# A minibinder against a Streptomyces anti-sigma factor antagonist

The target, an anti-sigma factor antagonist from Streptomyces: MTHFPEAPGLASLPHGADEGITVSARPTADGTAVTIRGELDIVSAASLRTCLFQAITACADGGGLALDLSQVTFCDSTGLNVLLLARRRALGEHHTMVITAAGPQVTRLLETTGAAPLFTGTTRQLNSGENET

The starting binder, 89 residues long: MKKLLKRLYKEFYNVYKDIDDEVSPEQILVIPFIFKQIIEVLESDSGSKASYLRKKLEKKIKYMEKNSDDNYKEDIEEILEELEEIIDE

Residues below are the binder's unless identified as the target's. The site combines a nonpolar patch (the target's Leu80, Leu84, Leu109, Ala115 and Leu118, with Thr112 and Thr113) and a more polar stretch (its Asp76, Ser77, Thr78 and Asn81). The target's Ile42, Leu85, Arg49, Arg87 and Arg88 complete the surface. The binder's first helix runs past Ile42, Asp76 and Arg49 of the target, and its second covers the nonpolar patch.

All structures and binding outcomes here come from computation, and none has been measured. Each step edits the current lead, initially the starting binder, and is compared with it.

## Step 1

With leucine in place of Asp18, tryptophan in place of Glu84 and glutamate in place of Asp88, predicted binding gets much worse. No reliable pose emerges. In the lead, Asp18 forms a salt bridge with the target's Arg49, hydrogen-bonds to its Asn81 and rests on its Leu85. Leucine can make neither polar bond, the likeliest cause, since the other positions lie off the interface on the fourth helix.

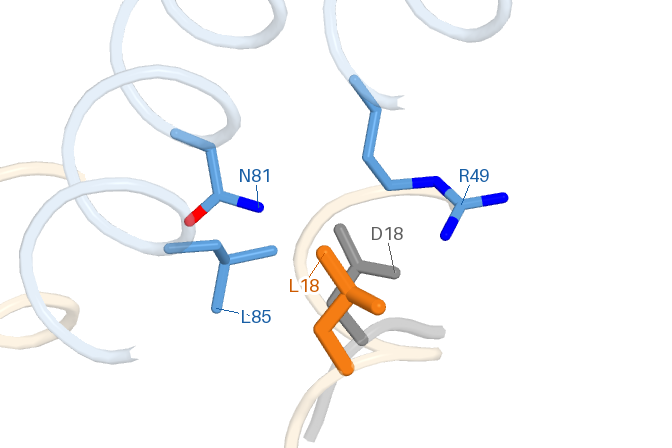
Leucine in place of Asp18 near the target's Arg49, Asn81 and Leu85, with the old side chain gray, the new orange and target residues blue. Each close-up shows one of several predicted models, with close polar atoms joined by dashes; a bond that most other predictions lack is treated as absent in the text.

## Step 2

Given alanine in place of Lys6, glutamine in place of Glu26, histidine in place of Val30 and phenylalanine in place of Glu84, the binder is expected to bind far more weakly. Its placement becomes uncertain. Glutamine lacks the charge that pairs Glu26 with the target's Arg87, and histidine puts a polar ring where Val30 fits against the target's Ser77 and Leu80. Either could be responsible.

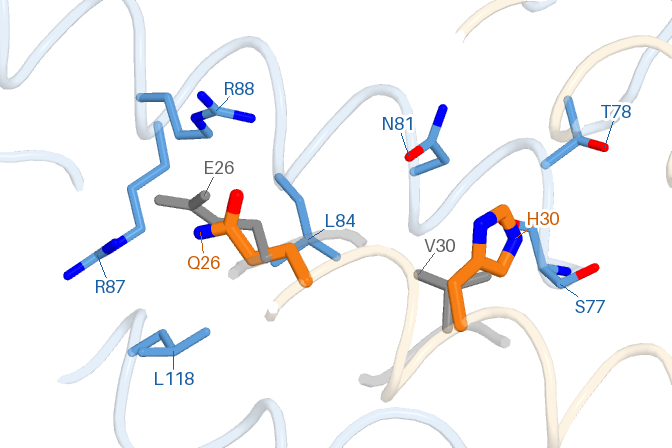
Histidine in place of Val30 and glutamine in place of Glu26, near the target's Ser77, Leu84 and Arg87.

## Step 3

The variant with methionine in place of Ser24 and aspartate in place of Glu26 is, by prediction, roughly equivalent to the lead. Methionine gives up the hydrogen bond to the target's Arg88. Aspartate retains the target's Leu84 and the salt bridge to its Arg87, while trading Arg88 for Leu118. A shorter acid thus seems to serve here, but neither edit is kept.

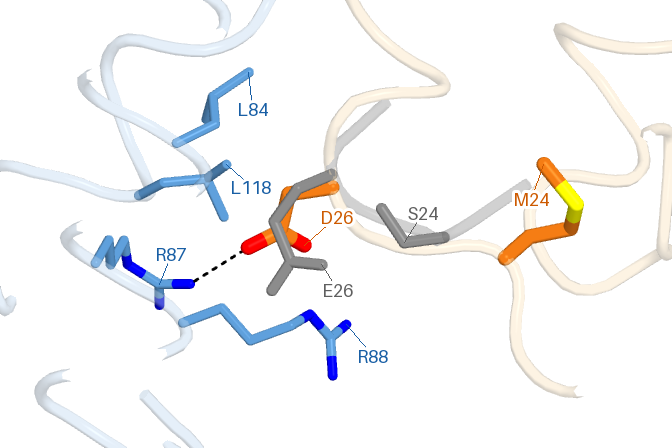
Aspartate in place of Glu26 and methionine in place of Ser24, near the target's Leu84, Arg87, Arg88 and Leu118.

## Step 4

With arginine in place of Glu11 and glutamate in place of Asp88, the modelled complex is far less stable. Glu11 sits against the target's like-charged Asp76, so reversing its charge looks attractive, yet no convincing pose results. Position 88 has no steady contact, and arginine may simply be too long for the space at 11.

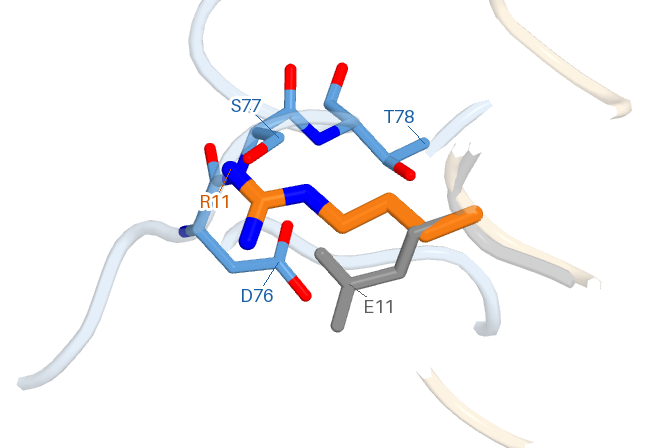
Arginine in place of Glu11, laid onto the lead's pose near the target's Asp76, Ser77 and Thr78.

## Step 5

When you put leucine in place of Lys10, aspartate in place of Glu26, leucine in place of Phe33 and valine in place of Ile87, predicted affinity falls. The pose is unresolved. Phe33 spreads its ring over the target's Leu109, Thr112 and Thr113, which leucine probably covers less well. It is the main suspect, as Lys10 only grazes the target, Ile87 has no steady contact, and Asp26 was tolerated earlier.

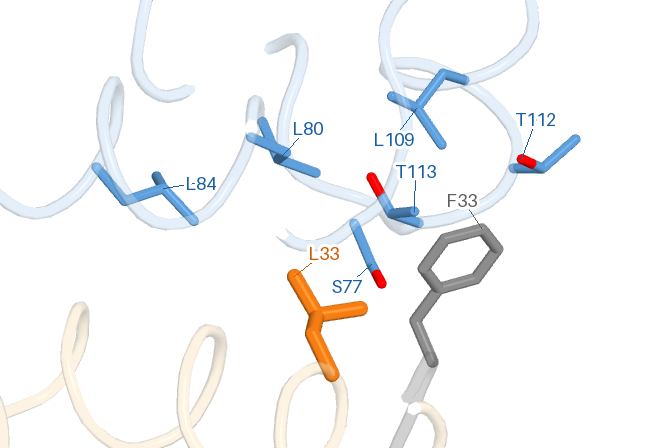
Leucine in place of Phe33, near the target's Leu109, Thr112 and Thr113.

## Step 6

The computed consequence of glutamine in place of Val15, aspartate in place of Glu26, isoleucine in place of Val30 and asparagine in place of Asp88 is weakened binding. Val15 lies against the target's Asn81, and Val30 against its Ser77 and Leu80. Both replacements are larger and may hold the helices off the surface, though no dependable pose confirms this.

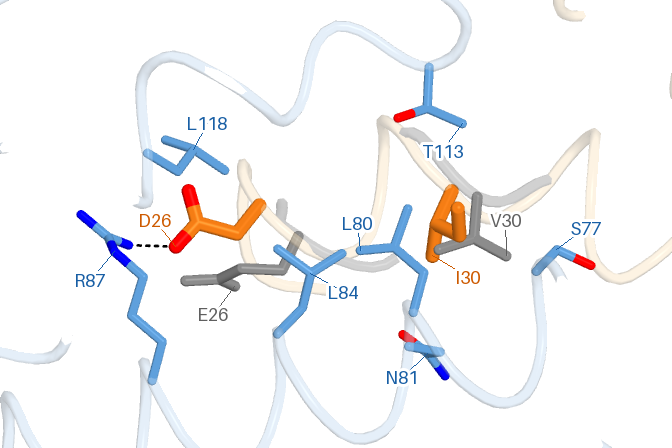
Isoleucine in place of Val30 and aspartate in place of Glu26, near the target's Ser77, Leu80, Leu84 and Arg87.

## Step 7

When it comes to proline in place of Phe33 and histidine in place of Lys36, predicted binding gets much worse. The binder finds no settled position. Lys36 has no lasting contact, whereas proline removes the ring from the target's nonpolar patch and, lacking a backbone amide hydrogen, probably distorts the second helix.

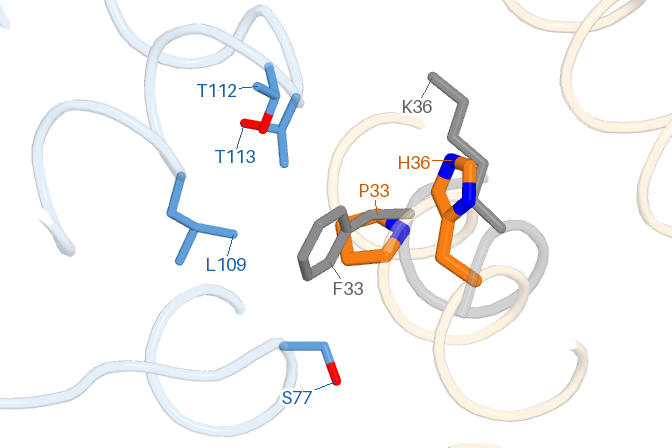
Proline in place of Phe33 and histidine in place of Lys36, near the target's Leu109, Thr112 and Thr113.

## Step 8

Carrying arginine in place of Glu11, tyrosine in place of Asp18, arginine in place of Ser24 and phenylalanine in place of Glu84, the binder is expected to bind far more weakly. No pose is trustworthy. Besides repeating arginine at 11, it loses the acid paired with the target's Arg49 and brings a positive charge toward the target's Arg88. These effects cannot be separated.

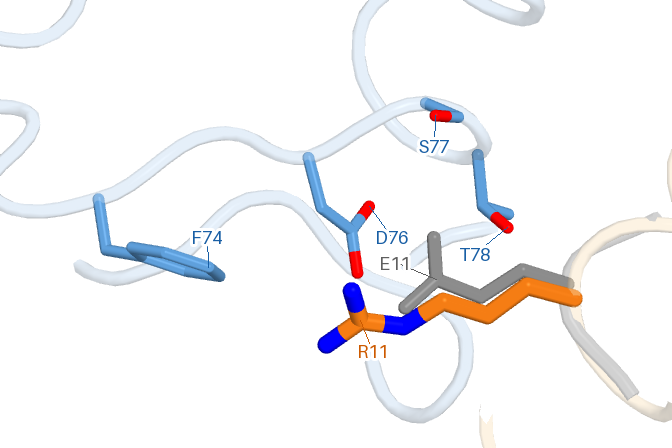
Arginine in place of Glu11, laid onto the lead's pose near the target's Phe74, Asp76, Ser77 and Thr78.

## Step 9

The variant with arginine in place of Glu11, tryptophan in place of Gln27 and glutamine in place of Glu84 is a much weaker predicted binder. Its docking is uncertain. Gln27 only brushes the target's Asn81, and tryptophan might crowd it. Arg11 has now accompanied repeated large losses, which casts suspicion on it without isolating it.

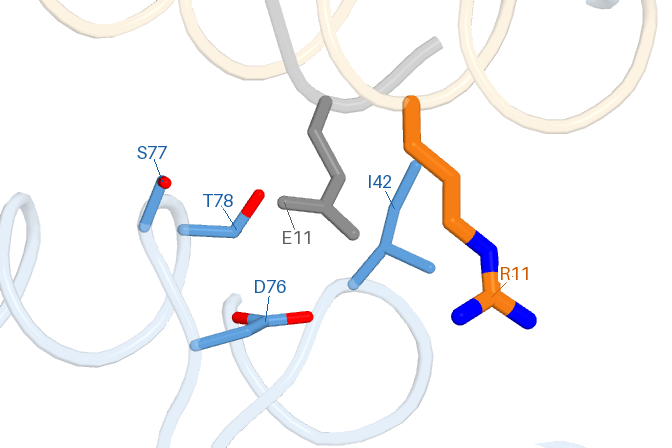
Arginine in place of Glu11, laid onto the lead's pose near the target's Ile42, Asp76, Ser77 and Thr78.

## Step 10

With histidine in place of Asn14, proline in place of Ser24 and glutamate in place of Pro25, the modelled complex is more stable. Histidine keeps contact with the target's Ile42, offering it a broader face. Proline rests against the target's Arg88 where serine made a hydrogen bond, and Glu25 makes no steady contact. The unedited Gln27 gains a hydrogen bond to the target's Asn81, perhaps because moving the proline reseats the start of the second helix. All three edits enter the current lead.

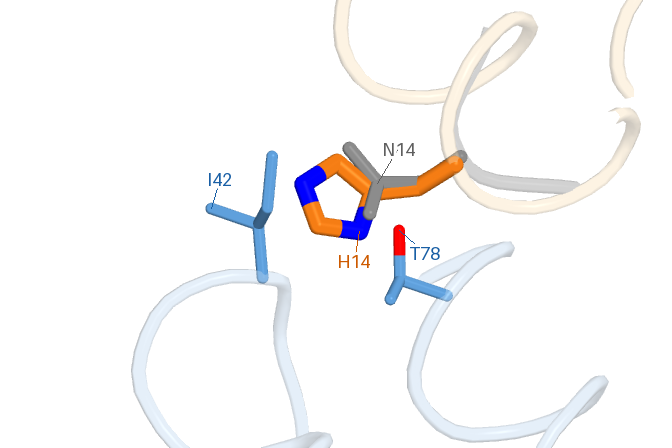
Histidine in place of Asn14, near the target's Ile42 and Thr78.

## Step 11

When you put aspartate in place of Glu11, phenylalanine in place of His14, asparagine in place of Asp18 and isoleucine in place of Val30, predicted affinity falls steeply. No clear pose remains. Asparagine preserves the size of Asp18 but cannot form its salt bridge with the target's Arg49. That suggests charge matters, although the other edits also disturb interface positions.

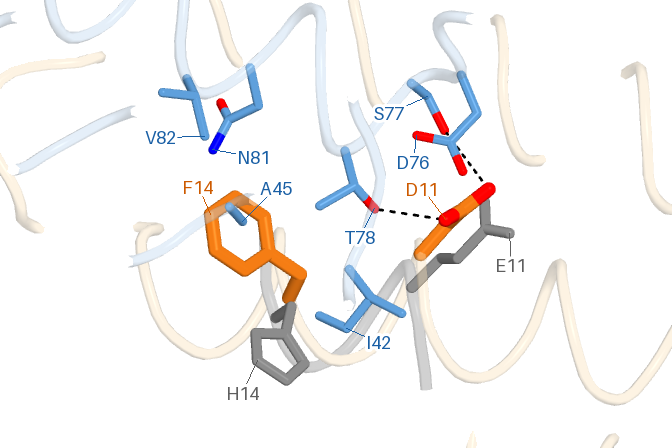
Phenylalanine in place of His14 and aspartate in place of Glu11, near the target's Ile42, Asp76 and Thr78.

## Step 12

The computed consequence of threonine in place of Glu11, tyrosine in place of His14, aspartate in place of Leu29 and isoleucine in place of Phe33 is greatly weakened binding. Leu29 covers the target's Ala115, where a charge would be costly to bury, and isoleucine lacks the flat ring of Phe33. Damage to this nonpolar contact is a plausible cause, but the pose is too uncertain to tell.

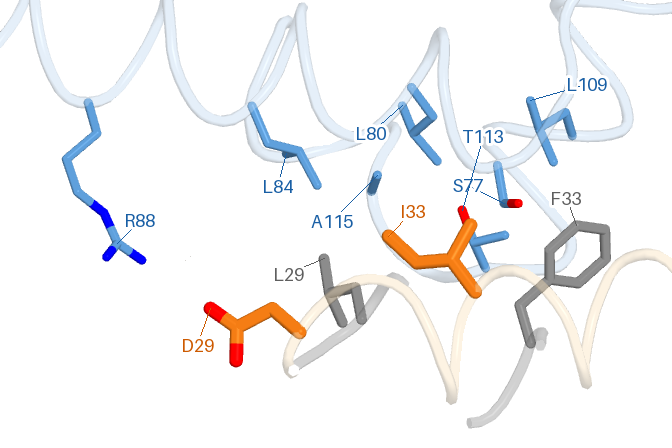
Isoleucine in place of Phe33 and aspartate in place of Leu29, near the target's Leu109, Thr113 and Ala115.

## Step 13

As for leucine in place of Lys10, tryptophan in place of Asp18, leucine in place of Gln27 and valine in place of Phe33, predicted binding gets much worse. The binder has no well-defined placement. The new side chains at 18 and 27 cannot reproduce the polar bonds to the target's Arg49 and Asn81, and valine fills much less space than Phe33. Both helices probably lose their hold.

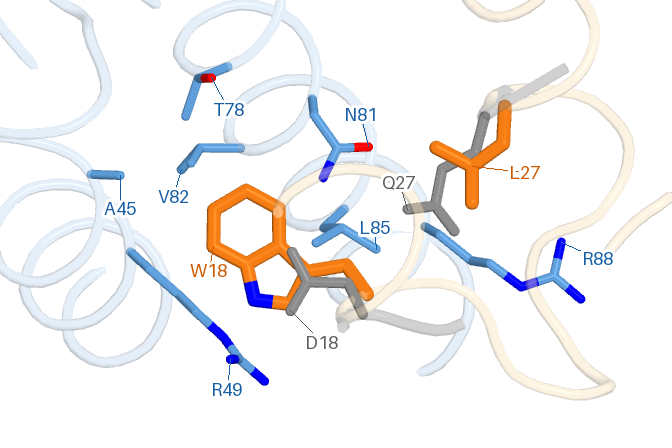
Tryptophan in place of Asp18 and leucine in place of Gln27, near the target's Arg49, Asn81 and Leu85.

## Step 14

Given glutamine in place of Glu11 and valine in place of Ile87, the binder is expected to bind more strongly. Glutamine has the reach of glutamate without its charge, and replaces a like-charge encounter with hydrogen bonds to the target's Asp76 and Ser77. This is the likelier source of the gain, since position 87 remains off the interface. Both edits are carried forward.

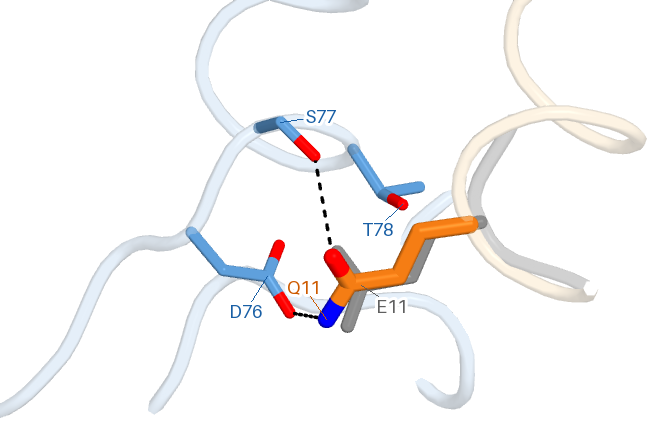
Glutamine in place of Glu11, near the target's Asp76, Ser77 and Thr78.

## Step 15

The variant with histidine in place of Gln11, isoleucine in place of Val15, histidine in place of Asp18 and aspartate in place of Glu26 is a far weaker predicted binder. No credible pose appears. It alters the hydrogen bonding at 11, adds bulk against the target's Asn81 and removes the acid facing its Arg49. These first-helix edits seem more suspect than Asp26, which step 3 tolerated.

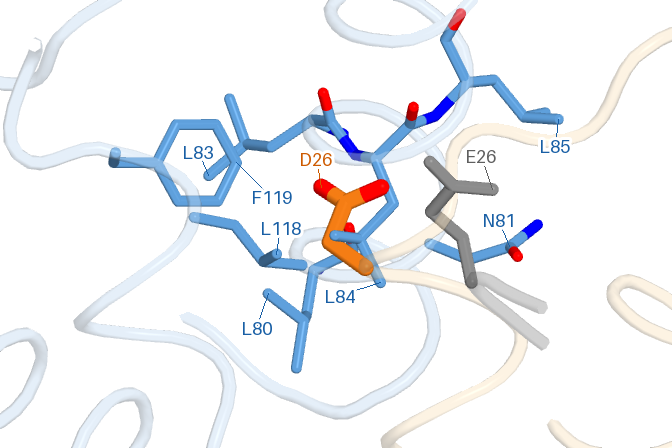
Aspartate in place of Glu26, laid onto the lead's pose near the target's Leu84, Leu85 and Leu118.

## Step 16

With leucine in place of Lys10, glutamate in place of Gln11, lysine in place of Glu81 and aspartate in place of Glu89, the modelled complex is more stable. The restored Glu11 again lies near the target's Asp76, but hydrogen-bonds to its Ser77 and packs against its Ile42 and Thr78. The unedited Arg7 now forms a salt bridge with that aspartate, possibly offsetting the repulsion, while Glu26 loses a salt bridge to the target's Arg88. Leu10 scarcely meets the target, and positions 81 and 89 have no steady contact, so the gain is only partly explained. This becomes the current lead.

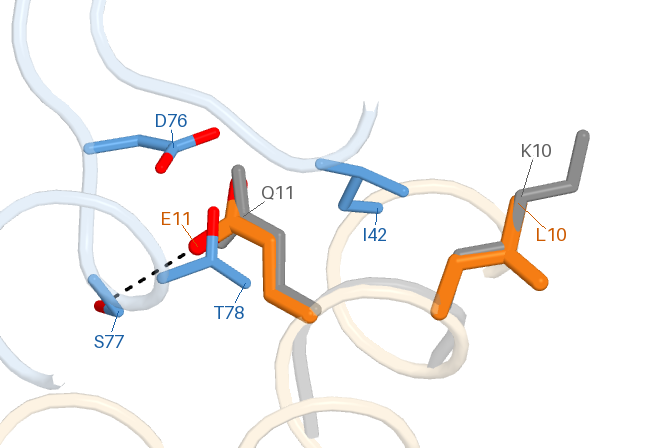
Glutamate in place of Gln11 and leucine in place of Lys10, with the old binder laid onto the new pose near the target's Ile42, Asp76, Ser77 and Thr78.

## Step 17

When you put glutamine in place of Val15, tyrosine in place of Asp18 and tyrosine in place of Phe33, predicted affinity falls sharply. The pose is again indeterminate. Glutamine may crowd the target's Thr78 and Asn81, and the salt bridge to its Arg49 cannot form. Tyr33 keeps the ring but adds a hydroxyl that the largely nonpolar patch may not accommodate.

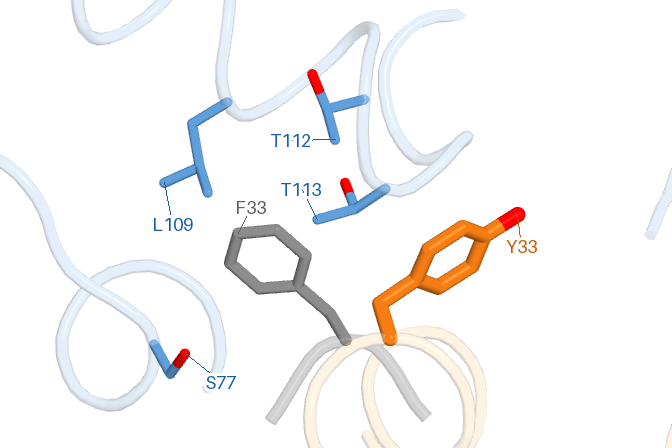
Tyrosine in place of Phe33, laid onto the lead's pose near the target's Leu109, Thr112 and Thr113.

## Step 18

The computed consequence of proline in place of Glu26, glycine in place of Leu29, tyrosine in place of Phe33 and leucine in place of Ile34 is greatly weakened binding. No firm pose is found. All fall on the second helix, removing the acid paired with the target's Arg87, uncovering its Ala115 and reshaping the contact with its Ser77. Glycine may also loosen the helix.

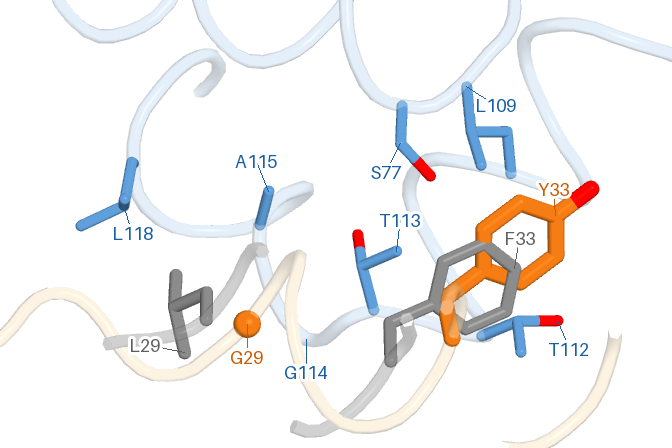
Tyrosine in place of Phe33 and glycine in place of Leu29, near the target's Leu109, Thr113, Ala115 and Leu118.

## Step 19

When it comes to isoleucine in place of His14, threonine in place of Glu22, aspartate in place of Glu26 and alanine in place of Asp69, predicted binding gets better. Isoleucine offers a nonpolar partner to the target's Ile42 and Thr78, and Thr22, in the loop between the first two helices, newly meets the target's Leu85. Asp26 stays on the target's Leu84 and pairs with Arg88 instead of Arg87. Ala69 has no steady contact.

Nearby, Asp21 gains a salt bridge to the target's Arg49 and Val23 settles on its Arg88. Pro24 leaves that arginine, Gln27 loses its bond to the target's Asn81, and Val30 leaves the target's Ser77. The loop seems to fit better overall, though no single edit can take the credit. All four are kept.

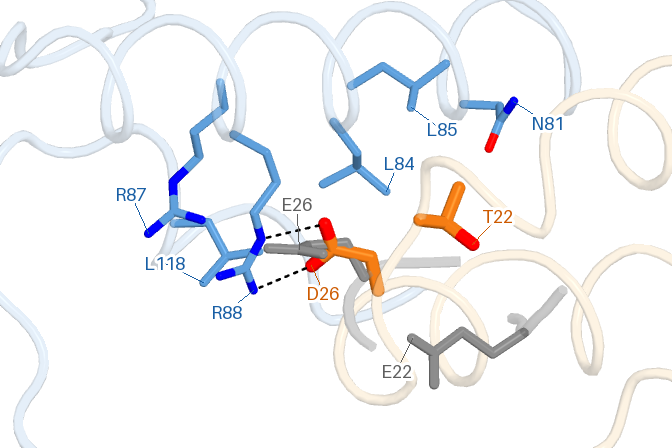
Aspartate in place of Glu26 and threonine in place of Glu22, near the target's Leu84, Leu85, Arg87 and Arg88.

## The final design

The best design combines steps 10, 14, 16 and 19: MKKLLKRLYLEFYIVYKDIDDTVPEDQILVIPFIFKQIIEVLESDSGSKASYLRKKLEKKIKYMEKNSADNYKEDIEEILKELEEIVDD

It is predicted to bind far better than the starting binder, with a confidently modelled interface.

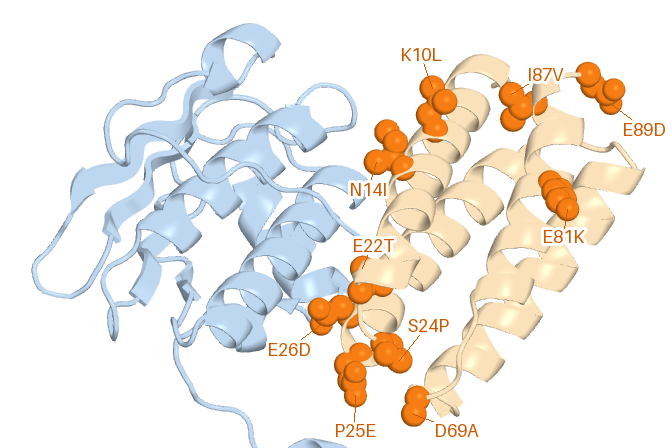
The final complex, with the target pale blue, the binder pale orange and side chains that differ from the start as orange spheres.

## What this target wants

The predictions favor a nonpolar second helix with polar bonds at its edges. Phe33 covers the target's Leu109, Thr112 and Thr113, Leu29 its Leu84 and Ala115, and Val30 its Leu80. Ile34 and the hydrogen-bonding Gln37 meet the target's Ser77. Position 26 suits either acid, facing the target's Arg87 or Arg88.

On the first helix, they favor Asp18 between the target's Arg49 and Asn81, supported by Asp21, and a compact Val15. Leu10 and Ile14 give the target's Ile42 nonpolar neighbors, and Thr22 extends the packing to its Leu85. Position 11 takes glutamine, or glutamate with Arg7 paired to the target's Asp76.

They disfavor replacing Asp18 or Phe33, enlarging Val15 or Val30, putting aspartate or glycine at 29, and placing arginine at 11. Each accompanied weaker predicted binding whenever tried, though always alongside other edits, so each warning remains an inference.